Engineer: The target is a bacterial ribbon-helix-helix protein CopG domain-containing protein: MEAVGLLRKIAQELQLTEEDLIRQGLRAFLEQRIRELRAEWIEITGRYGVAGVEEMEARYREGTLKEADTWRDLQRLDRLEYQIEQLQRLLETLS

The starting nanobody is: EVQLVESGGGVVQPGGSLRLSCAASGFTFSSSSMSWVRQAPGKGPEWVSSILGNTGYTLYADSVKGRFTISRDNSKNTLYLQMNSLRPEDTALYYCAKEKEGSFRIEYSSQGTLVTVSS

This is the structural model for those sequences.
Amino acid sequence: MEAVGLLRKIAQELQLTEEDLIRQGLRAFLEQRIRELRAEWIEITGRYGVAGVEEMEARYREGTLKEADTWRDLQRLDRLEYQIEQLQRLLETLS
Amino acid sequence: EVQLVESGGGVVQPGGSLRLSCAASGFTFSSSSMSWVRQAPGKGPEWVSSILGNTGYTLYADSVKGRFTISRDNSKNTLYLQMNSLRPEDTALYYCAKEKEGSFRIEYSSQGTLVTVSS
Repeated sequence: MEAVGLLRKIAQELQLTEEDLIRQGLRAFLEQRIRELRAEWIEITGRYGVAGVEEMEARYREGTLKEADTWRDLQRLDRLEYQIEQLQRLLETLS
Repeated sequence: EVQLVESGGGVVQPGGSLRLSCAASGFTFSSSSMSWVRQAPGKGPEWVSSILGNTGYTLYADSVKGRFTISRDNSKNTLYLQMNSLRPEDTALYYCAKEKEGSFRIEYSSQGTLVTVSS
């Protein structure tokens, strides 16, 4: 069954317009992706007791973190913040 | 298919300078964190430097801090390592690496570029 046909069938069963189903479905999808990324963000920031990438970077400048031991976590945190921001922008377009 | 091709290695006297290049293709270079890793003969890999994809923050191993500078040119999909005040202990095969999506693994080039610092 093509995606359009499935959408129509589900919208009918749930008594929603196709537009409402699309909007609600996309919102739920984006919110779930943000939640998953934020869980990993929380794990990393909690490990270092920092509020985000900028504070972690500040710890290097202060000399309270060793770059060689932690650079992989910084790279991951940097990417997580970027991805969460991009998904939040997409979520805003649904409002 | 990700491809990373290093160049710019060579033989140089102690105190000299070299600039390494890494041509990248097969991924979104401008948003990817990139690293230099080196391997001296008979030794394991050693992380040298990284540049973050989002913030652009640069990191250095203590052994190279103040002597090496990592940079990137997103318009050419190219990563650079400017190496100044070279020492014999900098002799190694140098690799560029990108962060592998969805994991903490770093992808290495298969070739690298050789830097030899000797009189």

Analyst: Every structure and every statement about binding here comes from prediction, not measurement.

Engineer: What does Y57W+I106Q do for the binder?

Analyst: Predicted binding is essentially unchanged, so the start remains the baseline. Binder Y57 touches target E57, Y60 and R61 and hydrogen-bonds to the E57 backbone; tryptophan only rests against E57. Binder Q106 keeps isoleucine's contact with target W71 and bonds to Q75, while binder S50 loses its bond there.

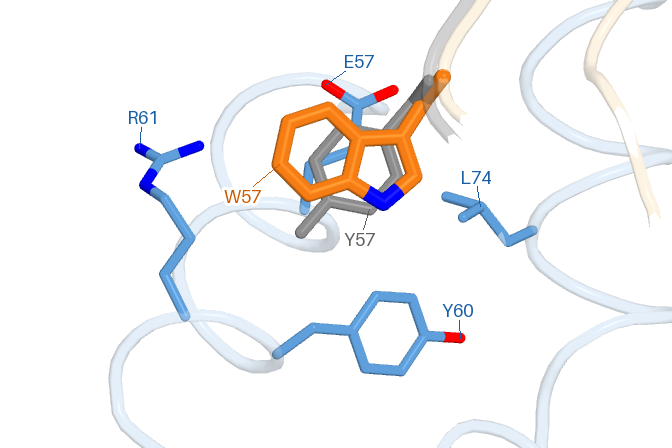
Binder Y57W beside target E57, Y60, R61 and L74, with the old side chain gray, the new orange and target residues blue. In every panel, a dashed line is a polar contact in that particular model; the description keeps to bonds found in a majority of the models.

Engineer: And S31T+Y57F?

Analyst: It comes out ahead in the prediction and becomes the baseline. Binder F57 gives up tyrosine's hydrogen bond but adds nonpolar contact with target L74. Binder T31 stays against target Y82 and gains a backbone bond to R79, which also forms a salt bridge with binder E101. Either change could be responsible.

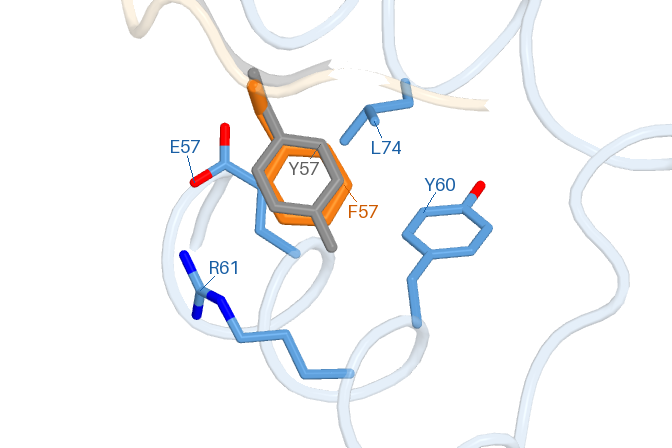
Binder Y57F with target E57, Y60, R61 and L74.

Engineer: What about E101D+F104P?

Analyst: Predicted affinity holds about level, and neither change is kept. Binder D101, though shorter, still pairs with target R79. At binder position 104, proline touches target R72 where phenylalanine meets I44 and R76.

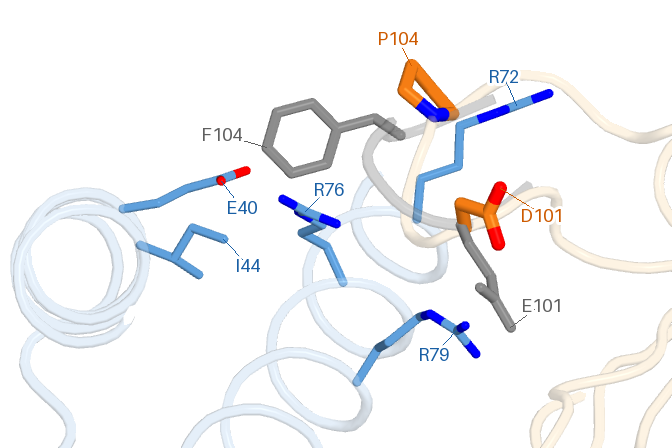
Binder E101D+F104P with target E40, I44, R72, R76 and R79.

Engineer: How does F57K+E99L fare?

Analyst: Predicted affinity falls sharply. The candidate cannot be placed reliably, so its contacts are unknown. It removes both the binder ring lying against target Y60 and L74 and an acid paired with target R79; either loss might be costly.

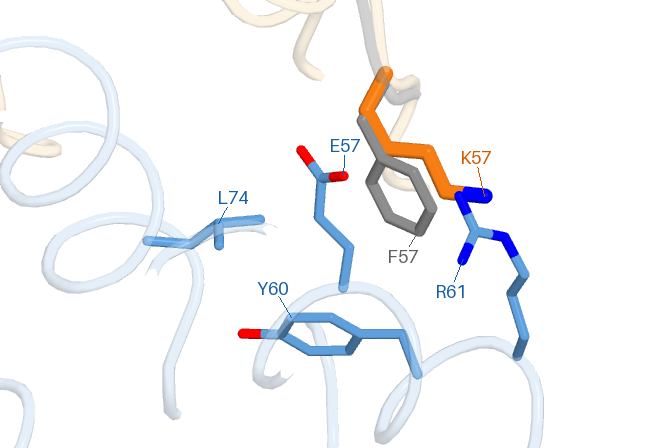
Binder F57K, overlaid on the baseline's pose, with target E57, Y60, R61 and L74.

Engineer: And F104P+R105E?

Analyst: It is strongly favored by the calculation, and both changes join the baseline. Binder R105 has no consistent partner, whereas E105 forms a salt bridge with target R72. Binder P104 lies against target R72 and R76, giving up I44. Since proline also appears in a neutral candidate, the charge reversal beside these arginines is the likelier cause, though it is not isolated.

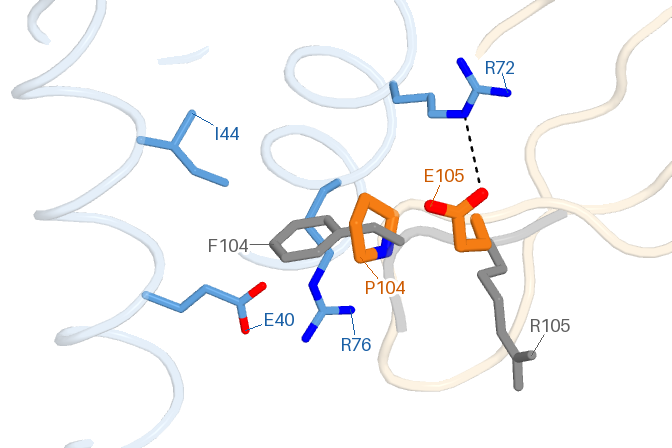
Binder F104P+R105E with target E40, I44, R72 and R76.

Engineer: What happens with S33Q+P104E?

Analyst: Predicted binding is greatly reduced. Binder Q33 adds hydrogen bonds to target D78 and the Q75 backbone, but binder E104 trades proline's contacts for a place near target D73, another acid. The bridge from binder E105 to target R72 also disappears. Repulsion or the extra bulk at 33 may outweigh the new bonds.

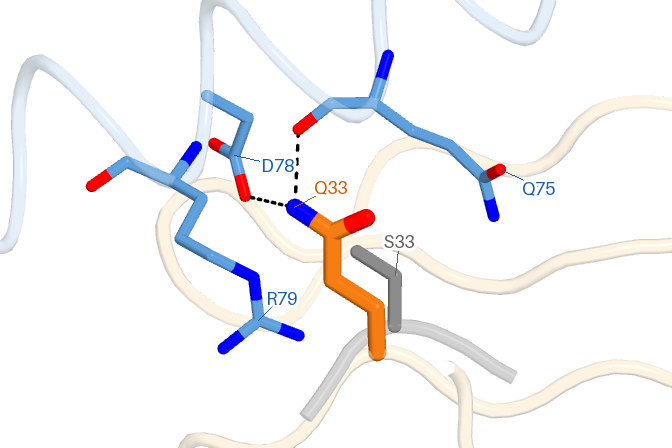
Binder S33Q with target Q75, D78 and R79.

Engineer: How about S50N+F57Q?

Analyst: That comes out behind in the prediction. Binder N50 meets target W71, which serine only grazes, and bonds to Q75. Binder Q57, however, retains only target E57 among the ring's neighbors. A polar side chain may suit that partly nonpolar patch poorly.

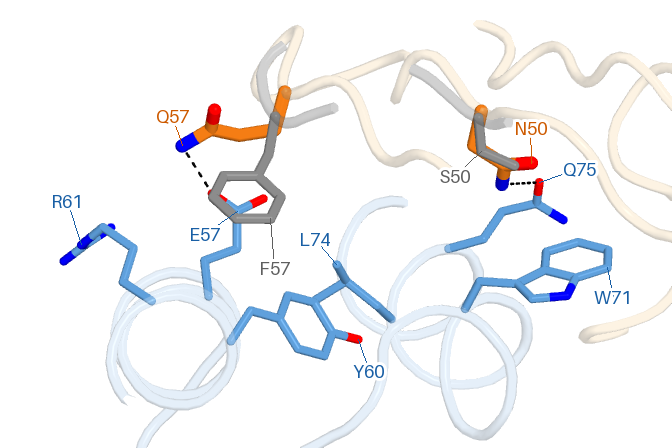
Binder S50N+F57Q with target E57, Y60, R61, W71, L74 and Q75.

Engineer: And S50E+E105I?

Analyst: Predicted affinity is lower. Binder E50 likewise reaches target W71 and bonds to Q75, but uncharged binder I105 finds no lasting partner. Losing the bridge to target R72 is a plausible cause, although enlarging binder position 50 could also cost something.

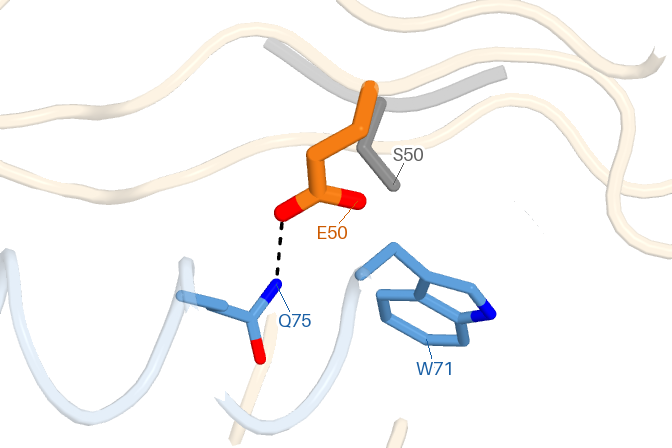
Binder S50E with target W71 and Q75.

Engineer: What does N54M+S103Q give?

Analyst: It is disfavored by the calculation. The changed residues' own contacts do not explain why: binder M54 still meets target D78 and Y82, and binder Q103, like serine, only skims target R76. Elsewhere, binder T55 loses its backbone bond to target D78, and binder P104 and E105 release target R72.

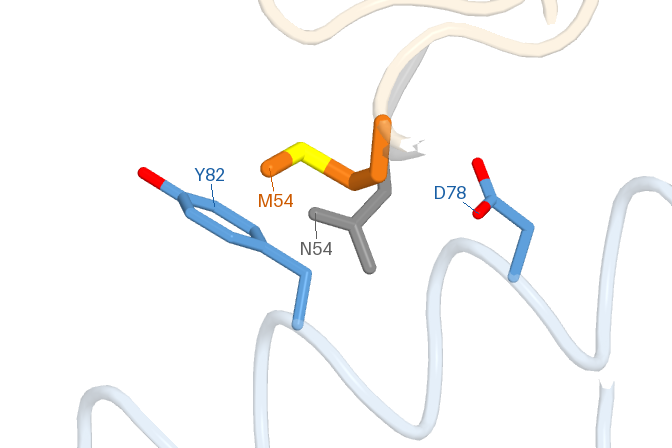
Binder N54M with target D78 and Y82.

Engineer: And S35M+G53K?

Analyst: Predicted affinity is much lower. Binder M35 makes fuller contact with target W71 than serine does. Binder K53 reaches target Y82 but loses glycine's backbone bond to D78, and the binder's bonds from T31 and E105 go too. Glycine may allow a loop shape that lysine cannot, though methionine could share the blame.

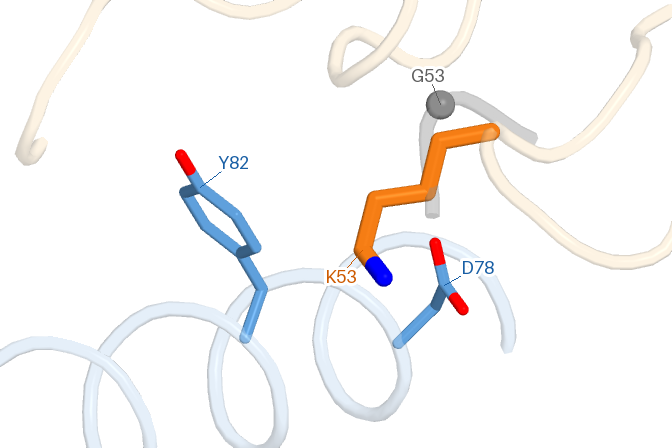
Binder G53K with target D78 and Y82.

Engineer: How does L59Y+S103R compare?

Analyst: Predicted binding is reduced. Binder Y59 keeps leucine's neighbors and bonds to the target W71 backbone, while binder R103 remains peripheral. Binder S35 and S50 gain bonds to target Q75, but binder Y60 loses its backbone bond to target E67, and binder E105 its salt bridge. The larger ring may shift how the nanobody sits.

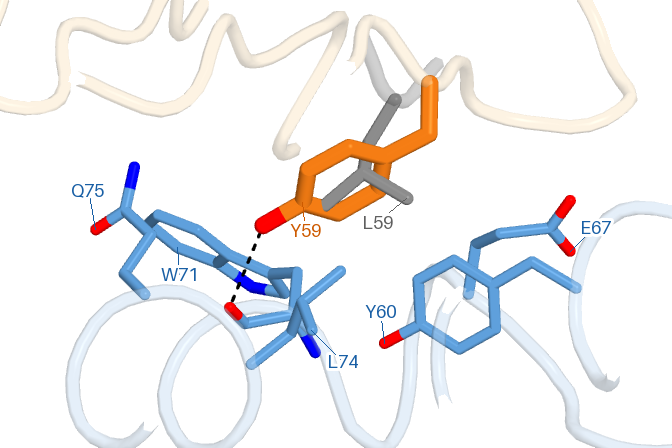
Binder L59Y with target Y60, E67, W71, L74 and Q75.

Engineer: What about L59Q+E99K?

Analyst: It comes out far behind in the prediction. Binder Q59 loses contact with target Y60, and binder K99 replaces a salt bridge to target R79 with a positive charge near R72. Repulsion is a likely contributor, as is putting a polar group against target W71 and L74.

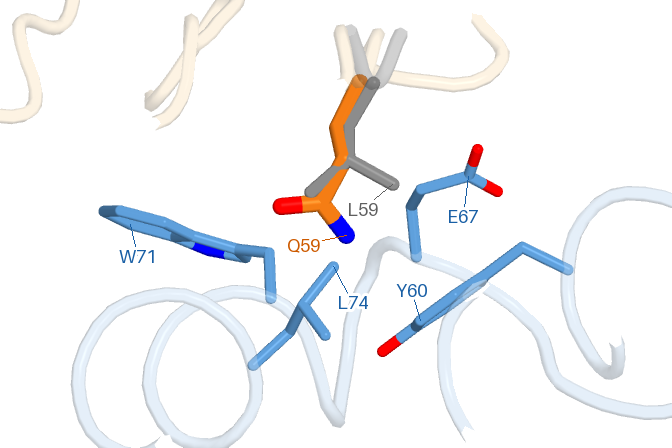
Binder L59Q with target Y60, E67, W71 and L74.

Engineer: And T31K+F57I?

Analyst: Predicted binding is about the same, so the baseline stands. Binder K31 keeps target Y82 but loses the backbone bond to R79. Binder I57 touches only target E57, as glutamine does, suggesting that the ring's wider contacts are dispensable here.

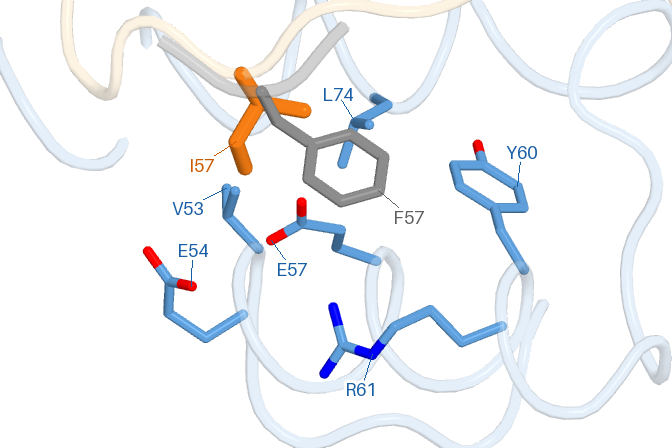
Binder F57I with target V53, E54, E57, Y60, R61 and L74.

Engineer: What comes of S33N+L59Y?

Analyst: The calculation strongly disfavors it. Binder N33 stays against target Q75 and adds a bond to its backbone, while binder Y59 again bonds to target W71. Once more, binder Y60 and E105 lose their links to target E67 and R72. Both candidates that enlarge binder S33 do very poorly, hinting at limited room there.

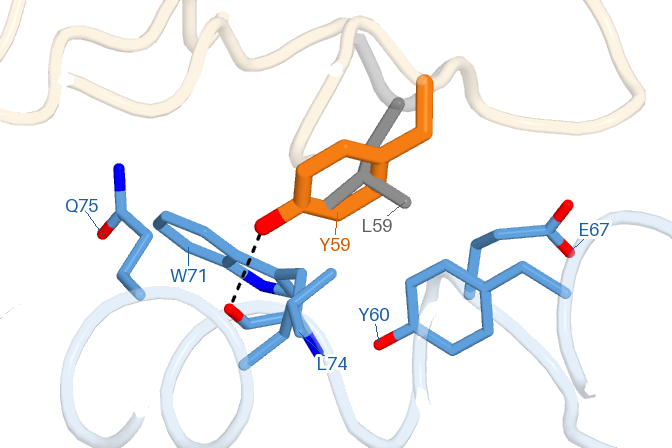
Binder L59Y amid target Y60, E67, W71, L74 and Q75.

Engineer: And N54G+F57I?

Analyst: Predicted affinity hardly moves, and the baseline stays. Binder G54 loses asparagine's packing against target D78 and Y82 but keeps the backbone bond to D78, while binder G53 loses its own. Binder I57 again meets only target E57. Neither replaced side chain appears essential.

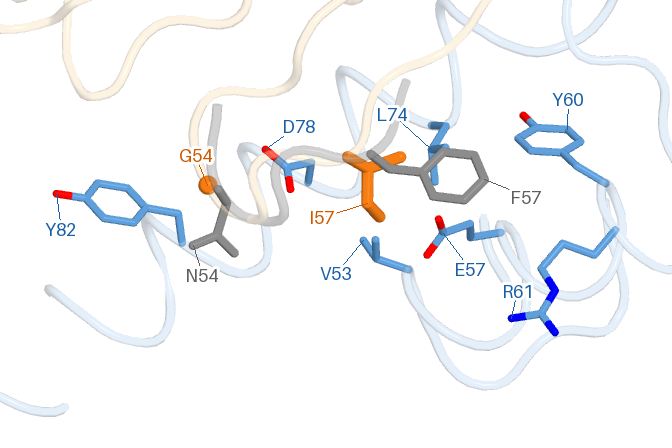
Binder N54G+F57I with target E57, Y60, R61, L74, D78 and Y82.

Engineer: How about T31K+E101A?

Analyst: Predicted affinity falls. Binder K31 again loses its backbone bond, and binder A101 gives up a salt bridge to target R79 and a hydrogen bond to Q83. Because T31K is tolerated alongside F57I, the missing acid is the likelier cause.

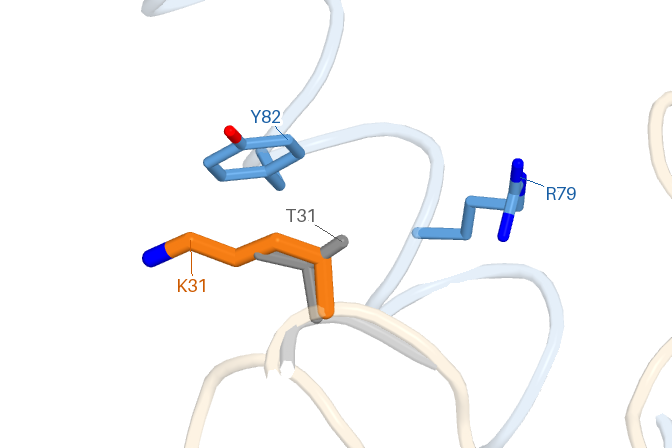
Binder T31K with target R79 and Y82.

Engineer: Which design leads overall?

Analyst: S31T+Y57F+F104P+R105E, with predicted binding much improved over the start and moderate confidence in its modelled interface. Its sequence is: EVQLVESGGGVVQPGGSLRLSCAASGFTFSTSSMSWVRQAPGKGPEWVSSILGNTGFTLYADSVKGRFTISRDNSKNTLYLQMNSLRPEDTALYYCAKEKEGSPEIEYSSQGTLVTVSS

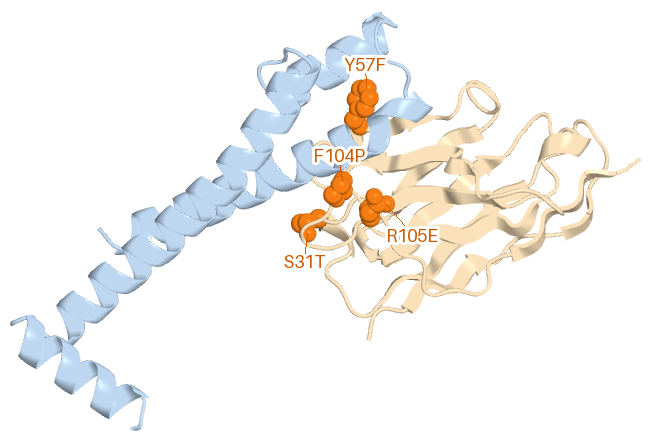
The whole complex, target pale blue and binder pale orange, with the side chains of S31T+Y57F+F104P+R105E as orange spheres.

Engineer: What does this target want from a binder?

Analyst: The predictions favor acids facing its arginines: binder E99 and E101 at target R79, with aspartate tolerated at 101, and binder E105 at target R72. They also favor nonpolar cover around target Y60, W71 and L74, supplied by binder W47, L52, F57, L59 and I106, with isoleucine tolerated at 57. Binder P104 rests against target R72 and R76, and binder T31 against target Y82. Backbone bonds tie binder residues 53 to 55 to target D78, and binder Y60 to target E67.

Since the changes come in pairs, single-position advice is inference. On the binder, the predictions favor keeping S33 and G53 small and leucine at 59, and avoiding lysine or glutamine at 57, a positive charge at 99 and an acid at 104. Extra hydrogen bonds around target Q75 do not rescue predicted binding in candidates that lose the salt bridge to target R72.